# Fitting a nanobody to the helices of a HEPN domain

A helical surface that mixes greasy side chains with charged ones poses a chemical problem: a binder has to cover the hydrocarbon while leaving the charges with water or a suitable partner. Here that surface belongs to a HEPN domain-containing protein from Candidatus Woesearchaeota archaeon, and the binder is a nanobody. All structures and outcomes below are computed, and none has been checked by experiment.

Target sequence: MNWDELLNKGIVRKTFPDKLLADSLIQESAKKLRTIRKIAIDSDSAGMIIVELYEALREICEAIAINKGFKIYTHEAITCFIKEILGEDLISAKFDRYRKIRNGADYYGESPEIGETQKASLEIPRLINDLEKYLR

Starting nanobody: EVQLQESGGGLVQAGGSLRLSCAASGRTSGIYIMGWFRQAPGKEREFVAEILVRIGKAYYADSVKGRFTISRDNAKNTVYLQMNSLKPEDTAVYYCAALDVSRGLQEYWGQGTQVTVSS

In silico complex, binder last:
Amino acid sequence: MNWDELLNKGIVRKTFPDKLLADSLIQESAKKLRTIRKIAIDSDSAGMIIVELYEALREICEAIAINKGFKIYTHEAITCFIKEILGEDLISAKFDRYRKIRNGADYYGESPEIGETQKASLEIPRLINDLEKYLR
Amino acid sequence: EVQLQESGGGLVQAGGSLRLSCAASGRTSGIYIMGWFRQAPGKEREFVAEILVRIGKAYYADSVKGRFTISRDNAKNTVYLQMNSLKPEDTAVYYCAALDVSRGLQEYWGQGTQVTVSS
């Protein structure tokens, strides 16, 4: 589903930019990164950590959207926002992969391998860093 | 590695002002956030202020809003904490911290600088 279809179906809505909400999301993302940093990745923690890493990334993406005057109602539509509005094909593909991994862990009770969470702990912070230019 | 060097601490009377500096050196290109934490004797270390270093957005603990200002000099890789209207409750060791995201999540701390506010 492309961006125009998401708008037409109301999955994305145009709104006034909301700097206070965007700033709150950025702060929550930063708090998650600091908290996750303190937790060793093992078989008990891996699922929780990758979910929180994903949420830190999603919060940055939502903050960017809010600052651009969009409210996005599904995580899948955030993939489309990154690709079509930001023009970031590689970041969009990686976001979508982590969204699906998070859904597997959260919705279906699937446990990610420790290696997948270890990879996410290196990659997701870099994605957040790369997206920061859109928060200006 | 990132090294953080604080300066500007000292003794000041209540109502006075101090300006803390934290200079970052080493591999600083991956620093996402720099900020200040403080720890009073017998208490847990608490958040004071932080700044997203590339875009300049600043965030504050409720206890210091309106009195403290964090800022950054991009050319010097330095953040400042301007502390106005100081209270005895602000007495603590102030630590600079940086969160680097270029090689996973790496957190760096300075050695701390003492701020003492006398009544």
């Amino acid at each position: 589903m492309n961006w125009d279809e998401l708008l037409n179906k109301g999955i994305v809505r145009k709104t006034f930019p909301d700097k206070l909400l965007a700033d709150s999301l950025i702060q929550e993302s930063a708090k998650k990164l600091r908290t996750i940093r303190k937790i060793a990745i093992d078989s008990d923690s891996a699922g929780m950590i990758i979910v929180e890493l994903y949420e830190a990334l999603r919060e940055i993406c939502e903050a960017i959207a809010i600052n651009k005057g969009f409210k996005i109602y599904t995580h899948e539509a955030i993939t489309c926002f990154i690709k079509e509005i930001l023009g970031e094909d590689l970041i969009s593909a990686k976001f979508d992969r982590y969204r699906k991994i998070r859904n597997g862990a959260d919705y279906y009770g699937e446990s990610p391998e420790i290696g997948e969470t270890q990879k996410a702990s290196l990659e997701i912070p870099r994605l957040i860093n790369d997206l920061e230019k859109y928060l200006r | 590695e990132v090294q953080l060097q604080e300066s500007g601490g000292g003794l000041v009377q209540a109502g006075g002002s101090l300006r803390l500096s934290c200079a970052a050196s080493g591999r600083t290109s991956g620093i996402y956030i720099m900020g200040w934490f403080r720890q009073a004797p017998g208490k847990e270390r608490e958040f004071v202020a932080e700044i997203l270093v590339r875009i300049g957005k600043a965030y504050y603990a409720d206890s210091v809003k309106g009195r403290f200002t964090i800022s950054r000099d991009n050319a010097k890789n330095t953040v400042y904490l301007q502390m106005n209207s100081l209270k005895p409750e602000d007495t603590a060791v102030y630590y600079c911290a940086a969160l680097d995201v270029s090689r996973g999540l790496q957190e760096y701390w300075g050695q701390g600088t003492q701020v003492t506010v006398s009544s």

Numbering is sequential along each chain and follows no antibody scheme. The nanobody's loops, CDR1, CDR2 and CDR3, face two target stretches, Asp23 to Arg37 and Ser121 to Arg136. Each step edits the baseline, meaning the best nanobody so far.

## Loop contacts across the helices

The first step is p.Ile55Phe/p.Leu105Ile. Ile55 in CDR2 rests on target Glu132, Leu135 and Arg136, and Leu105 in CDR3 on target Leu33, Ile36, Arg37 and Pro125. The variant is predicted to bind about as strongly as the baseline, and neither edit is kept. Phe55 adds target Lys133 and Ile105 gains a backbone hydrogen bond to Arg37, while binder Arg54 loses its salt bridge to Glu132. These changes may cancel.

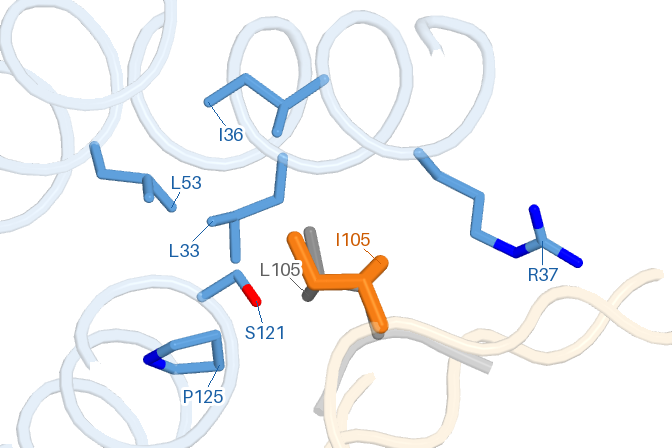
The p.Leu105Ile edit, old side chain gray and new orange, with target Leu33, Ile36, Arg37 and Pro125 in blue. Only one of the repeated predictions is pictured each time, with dashes for its possible hydrogen bonds; the text counts only contacts that most of the models share.

Next, p.Leu99Glu replaces a CDR3 leucine that only grazes target Leu33 and Arg34. The computed effect on binding is strongly unfavorable, and the leucine stays. No reliable pose emerges to explain why, but a nearby target arginine is evidently no guarantee that an acid will fit.

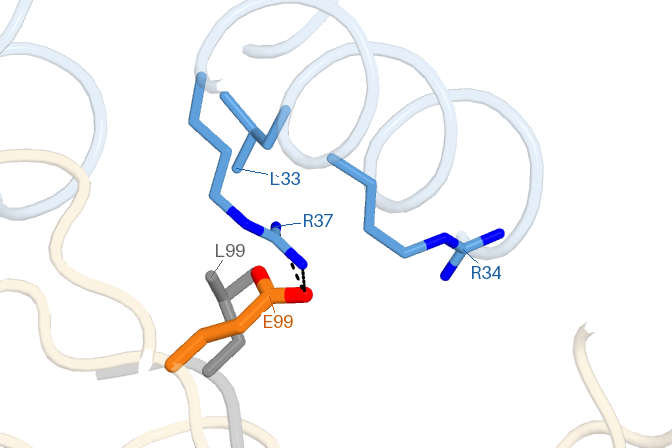
The p.Leu99Glu edit beside target Leu33, Arg34 and Arg37.

In CDR2, p.Leu52Tyr changes a leucine lying against target Ile26. Checked in silico, it looks like a large downgrade and is dropped. The binder cannot be placed with confidence, perhaps because the ring needs more room than this spot offers.

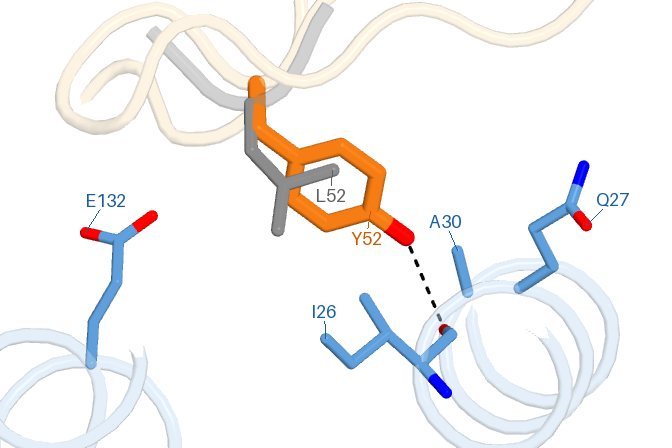
The p.Leu52Tyr edit near target Ile26, Gln27, Ala30 and Glu132.

## Around target Arg34 and Arg37

The edit p.Glu107Asn removes the charge from a CDR3 residue touching target Arg37. The variant is expected to bind less strongly, so the baseline stands. Asn107 keeps the contact and even adds a hydrogen bond, which suggests that a neutral partner cannot replace an acid's attraction to this arginine.

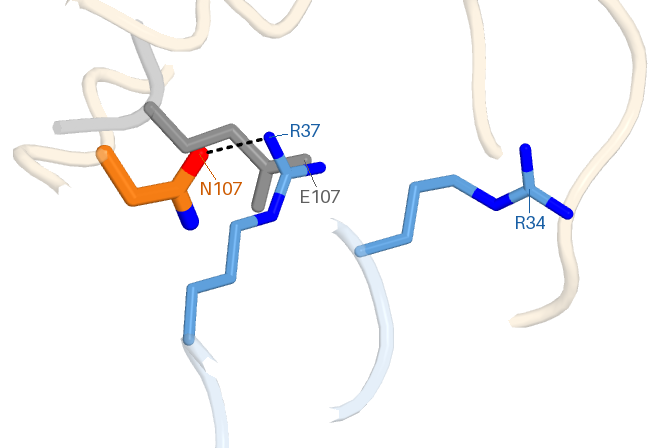
The p.Glu107Asn edit with target Arg34 and Arg37.

In CDR1, p.Ile33Asn puts an amide where isoleucine meets target Ala30. The predicted effect is about nil, and the edit is not kept. Asn33 has no steady partner, and binder Arg54 loses its salt bridge. Two new links may compensate: a hydrogen bond from binder Tyr32 to target Glu132, and a salt bridge from binder Glu107 to target Arg37.

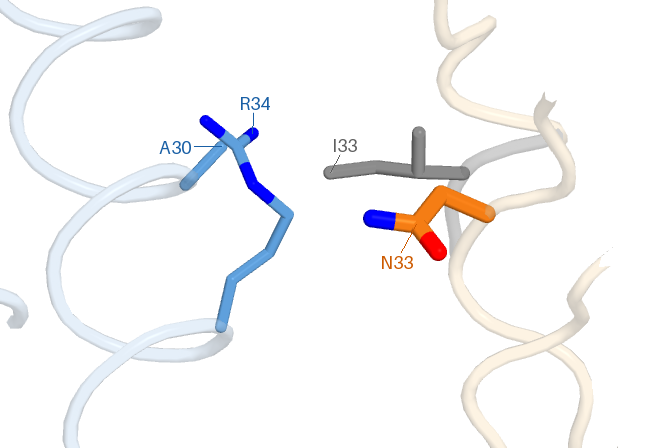
The p.Ile33Asn edit beside target Ala30 and Arg34.

With p.Glu50Gln, the CDR2 glutamate that forms a salt bridge to target Arg34 becomes neutral. In silico this is a severe downgrade, and Glu50 stays. No trustworthy pose is found. Because glutamine has nearly the same shape, the missing charge is the likely cause.

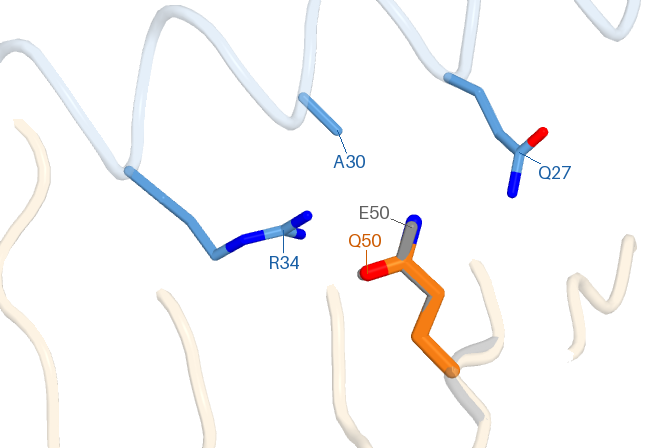
The p.Glu50Gln variant laid onto the earlier design's pose, with target Gln27, Ala30 and Arg34.

The pair p.Tyr32Phe/p.Glu50Tyr replaces that same acid and removes the hydroxyl from a CDR1 tyrosine touching target Leu33, Ile128 and Glu132. The variant is predicted to bind far less strongly and is discarded. Its placement is uncertain. Losing the acid could be explanation enough, so the hydroxyl's worth remains unknown.

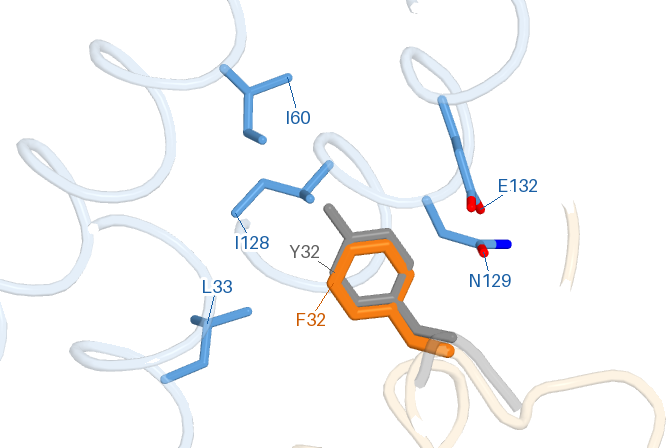
The p.Tyr32Phe edit among target Leu33, Ile128, Asn129 and Glu132.

## From target Asp23 across to Glu132

In CDR2, p.Tyr59Met replaces a ring that leans on target Gln27. The computed effect on binding is favorable, and this variant becomes the baseline. Met59 reaches target Asp23 and Ile26 as well as Gln27, while binder Leu99 settles against target Leu33. A flexible chain probably follows the helix better than a rigid ring.

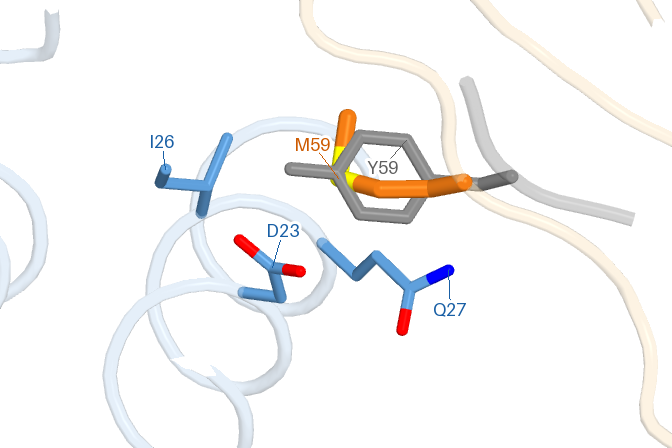
The p.Tyr59Met edit against target Asp23, Ile26 and Gln27.

Nearby, p.Arg54Tyr replaces an arginine that hydrogen-bonds to target Asn129 and forms a salt bridge with target Glu132. Modelling shows a downgrade, so the arginine stays. Tyr54 keeps the hydrogen bond and still touches Glu132, but the salt bridge goes, and binder Tyr32 and Ile55 lose target Glu132 and Arg136 respectively. Since earlier steps lose that bridge at no net cost, the ring's disturbance of its neighbors may matter too.

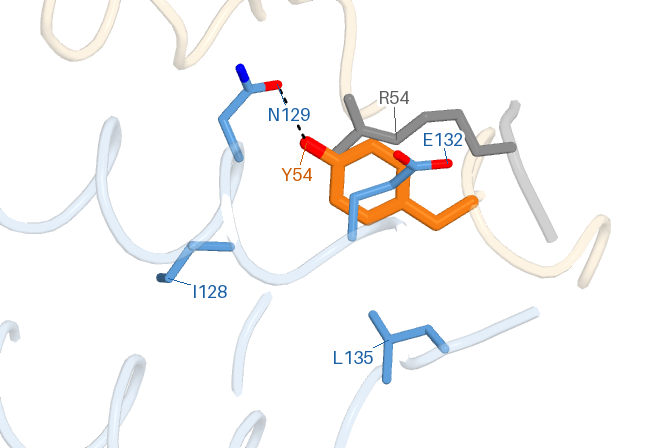
The p.Arg54Tyr edit, with the old binder laid onto the new pose, near target Ile128, Asn129, Glu132 and Leu135.

The edit p.Tyr32Gln removes the CDR1 ring, which in this baseline lies on target Ile128 and Glu132. Binding is expected to be much weaker, and the edit is rejected. There is no dependable pose to inspect, but a slim polar chain plausibly cannot cover the hydrocarbon that the ring does.

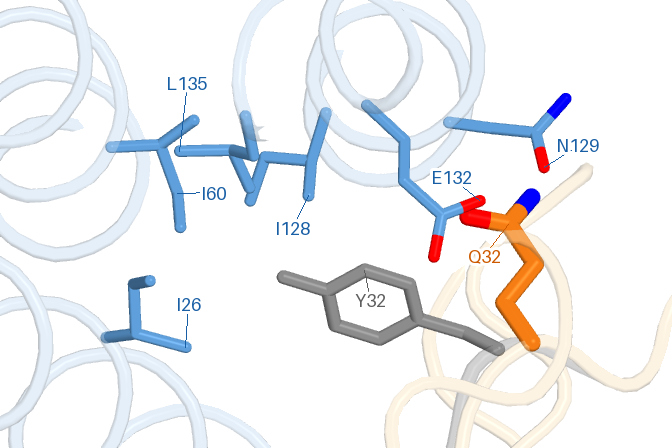
The p.Tyr32Gln variant laid onto the earlier design's pose, with target Ile26, Ile128, Glu132 and Leu135.

In CDR3, p.Leu99Arg puts a positive charge in place of the leucine now touching target Leu33. The predicted effect is roughly neutral, and the baseline is unchanged. Arg99 merely brushes target Leu33 and Arg34, and contacts shift elsewhere. The leucine's packing thus seems dispensable, though the contacts do not explain why arginine is tolerated where glutamate is not.

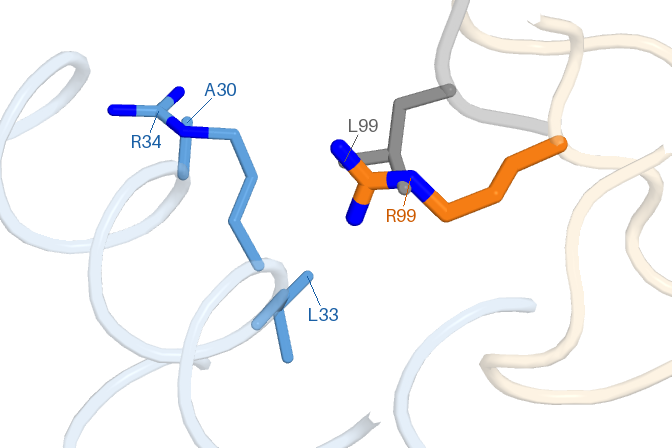
The p.Leu99Arg edit near target Ala30, Leu33 and Arg34.

Back in CDR2, p.Lys57Leu replaces a lysine that forms a salt bridge with target Asp23 and touches target Ile26. Checked in silico, it looks like an upgrade, and it joins Met59 in the baseline. Leu57 lies along target Asp23, Ile26 and Gln27. Binder Ile55 also gains Ile26, as binder Leu52 and Met59 let go of it. A salt bridge open to water is often worth little, so nonpolar coverage may be the better trade here.

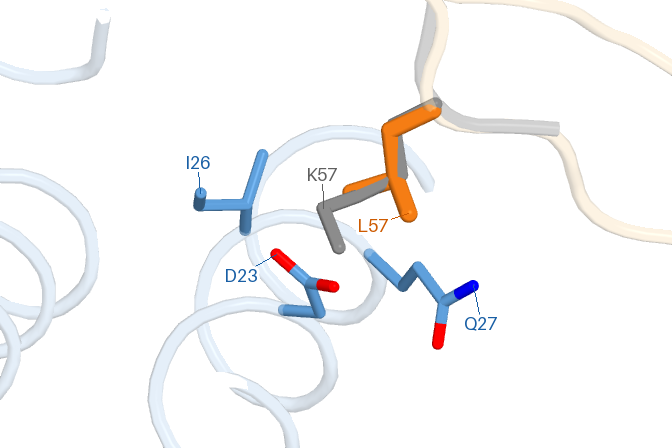
The p.Lys57Leu edit, with the old binder laid onto the new pose, beside target Asp23, Ile26 and Gln27.

## Along the target's C-terminal helix

The edit p.Ile55Val trims a carbon from a CDR2 side chain now touching target Ile26 and Glu132. The variant is predicted to bind about as strongly, and Ile55 stays. Val55 keeps Glu132 but loses Ile26, a contact that may be minor or offset by binder Leu99 regaining target Leu33.

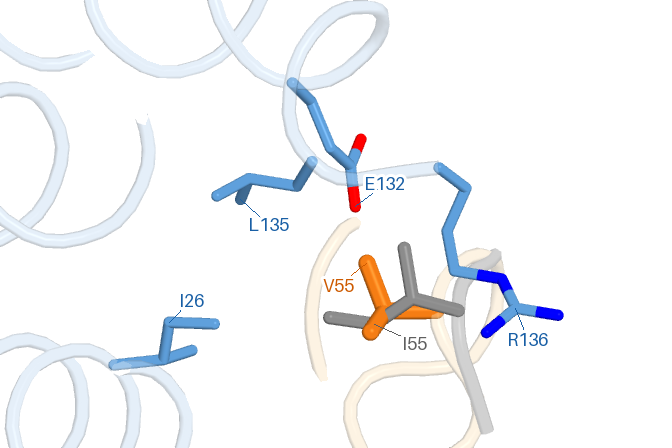
The p.Ile55Val edit with target Ile26, Glu132, Leu135 and Arg136.

In CDR3, p.Gly104Tyr adds a ring where glycine skims target Ser121, Leu122, Pro125 and Arg126. The computed effect is unfavorable, so the glycine remains. Tyr104 does rest on Leu122, but the loop may need glycine's small size or backbone freedom more than this contact.

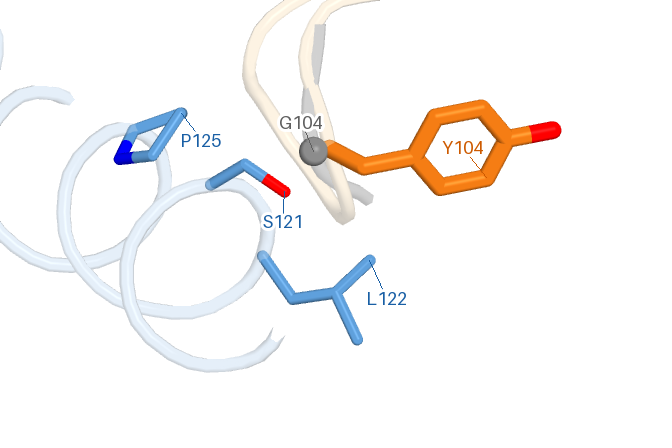
The p.Gly104Tyr edit beside target Ser121, Leu122 and Pro125.

The pair p.Arg54Asn/p.Glu107Asp shortens two side chains: the CDR2 arginine bonded to target Asn129 and Glu132, and the CDR3 acid touching target Arg37. In silico it looks like an upgrade, and both edits enter the baseline. Asn54 hydrogen-bonds to Glu132 and touches target Arg136, while binder Asp107 and Glu50 both form salt bridges to Arg37. The shorter acid may place its charge better, and the compact amide may fit where tyrosine does not, but neither edit is tested alone.

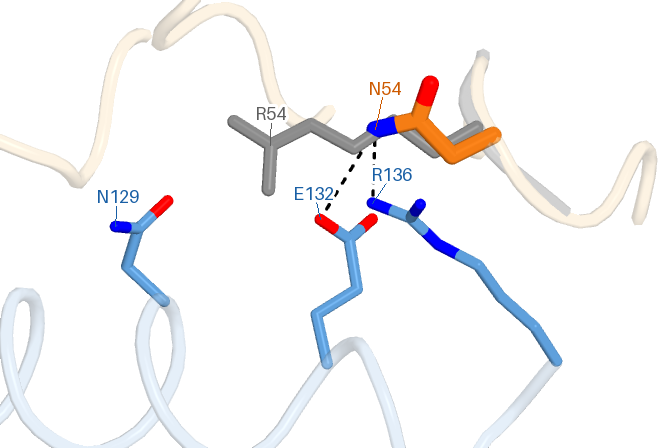
The p.Arg54Asn edit with target Asn129, Glu132 and Arg136.

With p.Gly104Trp, an indole goes onto the CDR3 position that lightly brushes target Ser121, Leu122, Pro125 and Arg126. The variant is expected to bind far less strongly and is set aside. Trp104 reaches target Ile41 and Ser121, but binder Leu52 loses target Ile26 and binder Asn54 loses target Arg136. As with tyrosine, bulk here probably strains the loop or shifts the binder.

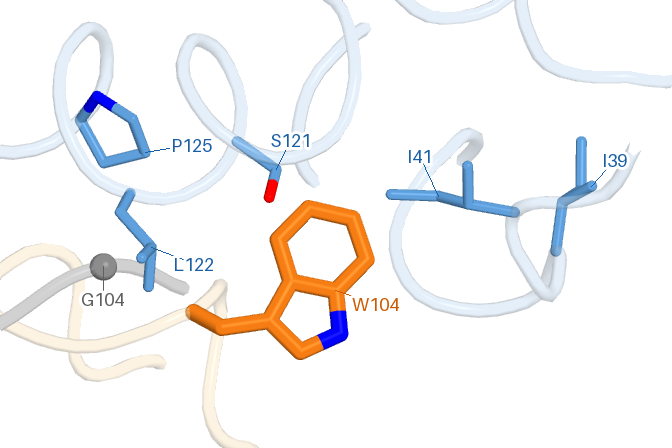
The p.Gly104Trp edit near target Ile41, Ser121, Leu122 and Pro125.

## The interface as a whole

The best design carries p.Arg54Asn/p.Lys57Leu/p.Tyr59Met/p.Glu107Asp. It is predicted to bind far better than the starting nanobody, with a confidently modelled interface.

Final nanobody: EVQLQESGGGLVQAGGSLRLSCAASGRTSGIYIMGWFRQAPGKEREFVAEILVNIGLAMYADSVKGRFTISRDNAKNTVYLQMNSLKPEDTAVYYCAALDVSRGLQDYWGQGTQVTVSS

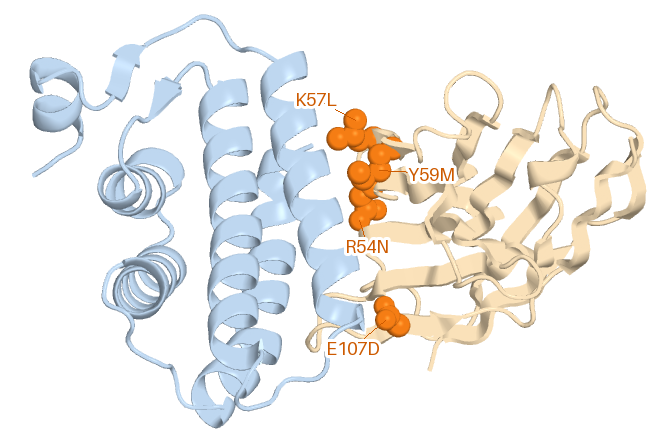
The whole final complex, target pale blue and binder pale orange, with side chains that differ from the start as orange spheres.

The predictions favor acids facing target Arg34 and Arg37, above all binder Glu50, supported by an acid at position 107. They also favor binder Tyr32 over target Leu33, Ile128 and Glu132. Along target Asp23, Ile26 and Gln27 they prefer nonpolar side chains without rings, here binder Leu52, Leu57 and Met59. Binder Asn54 suits target Glu132, at least when Asp107 accompanies it, while binder positions 33 and 55 appear more forgiving.

On the binder, the predictions argue against neutralizing position 50 or 107, glutamine at 32, glutamate at 99, and tyrosine at 52 or 54. They also favor keeping glycine at 104, where both rings tried reach the target yet weaken modelled binding.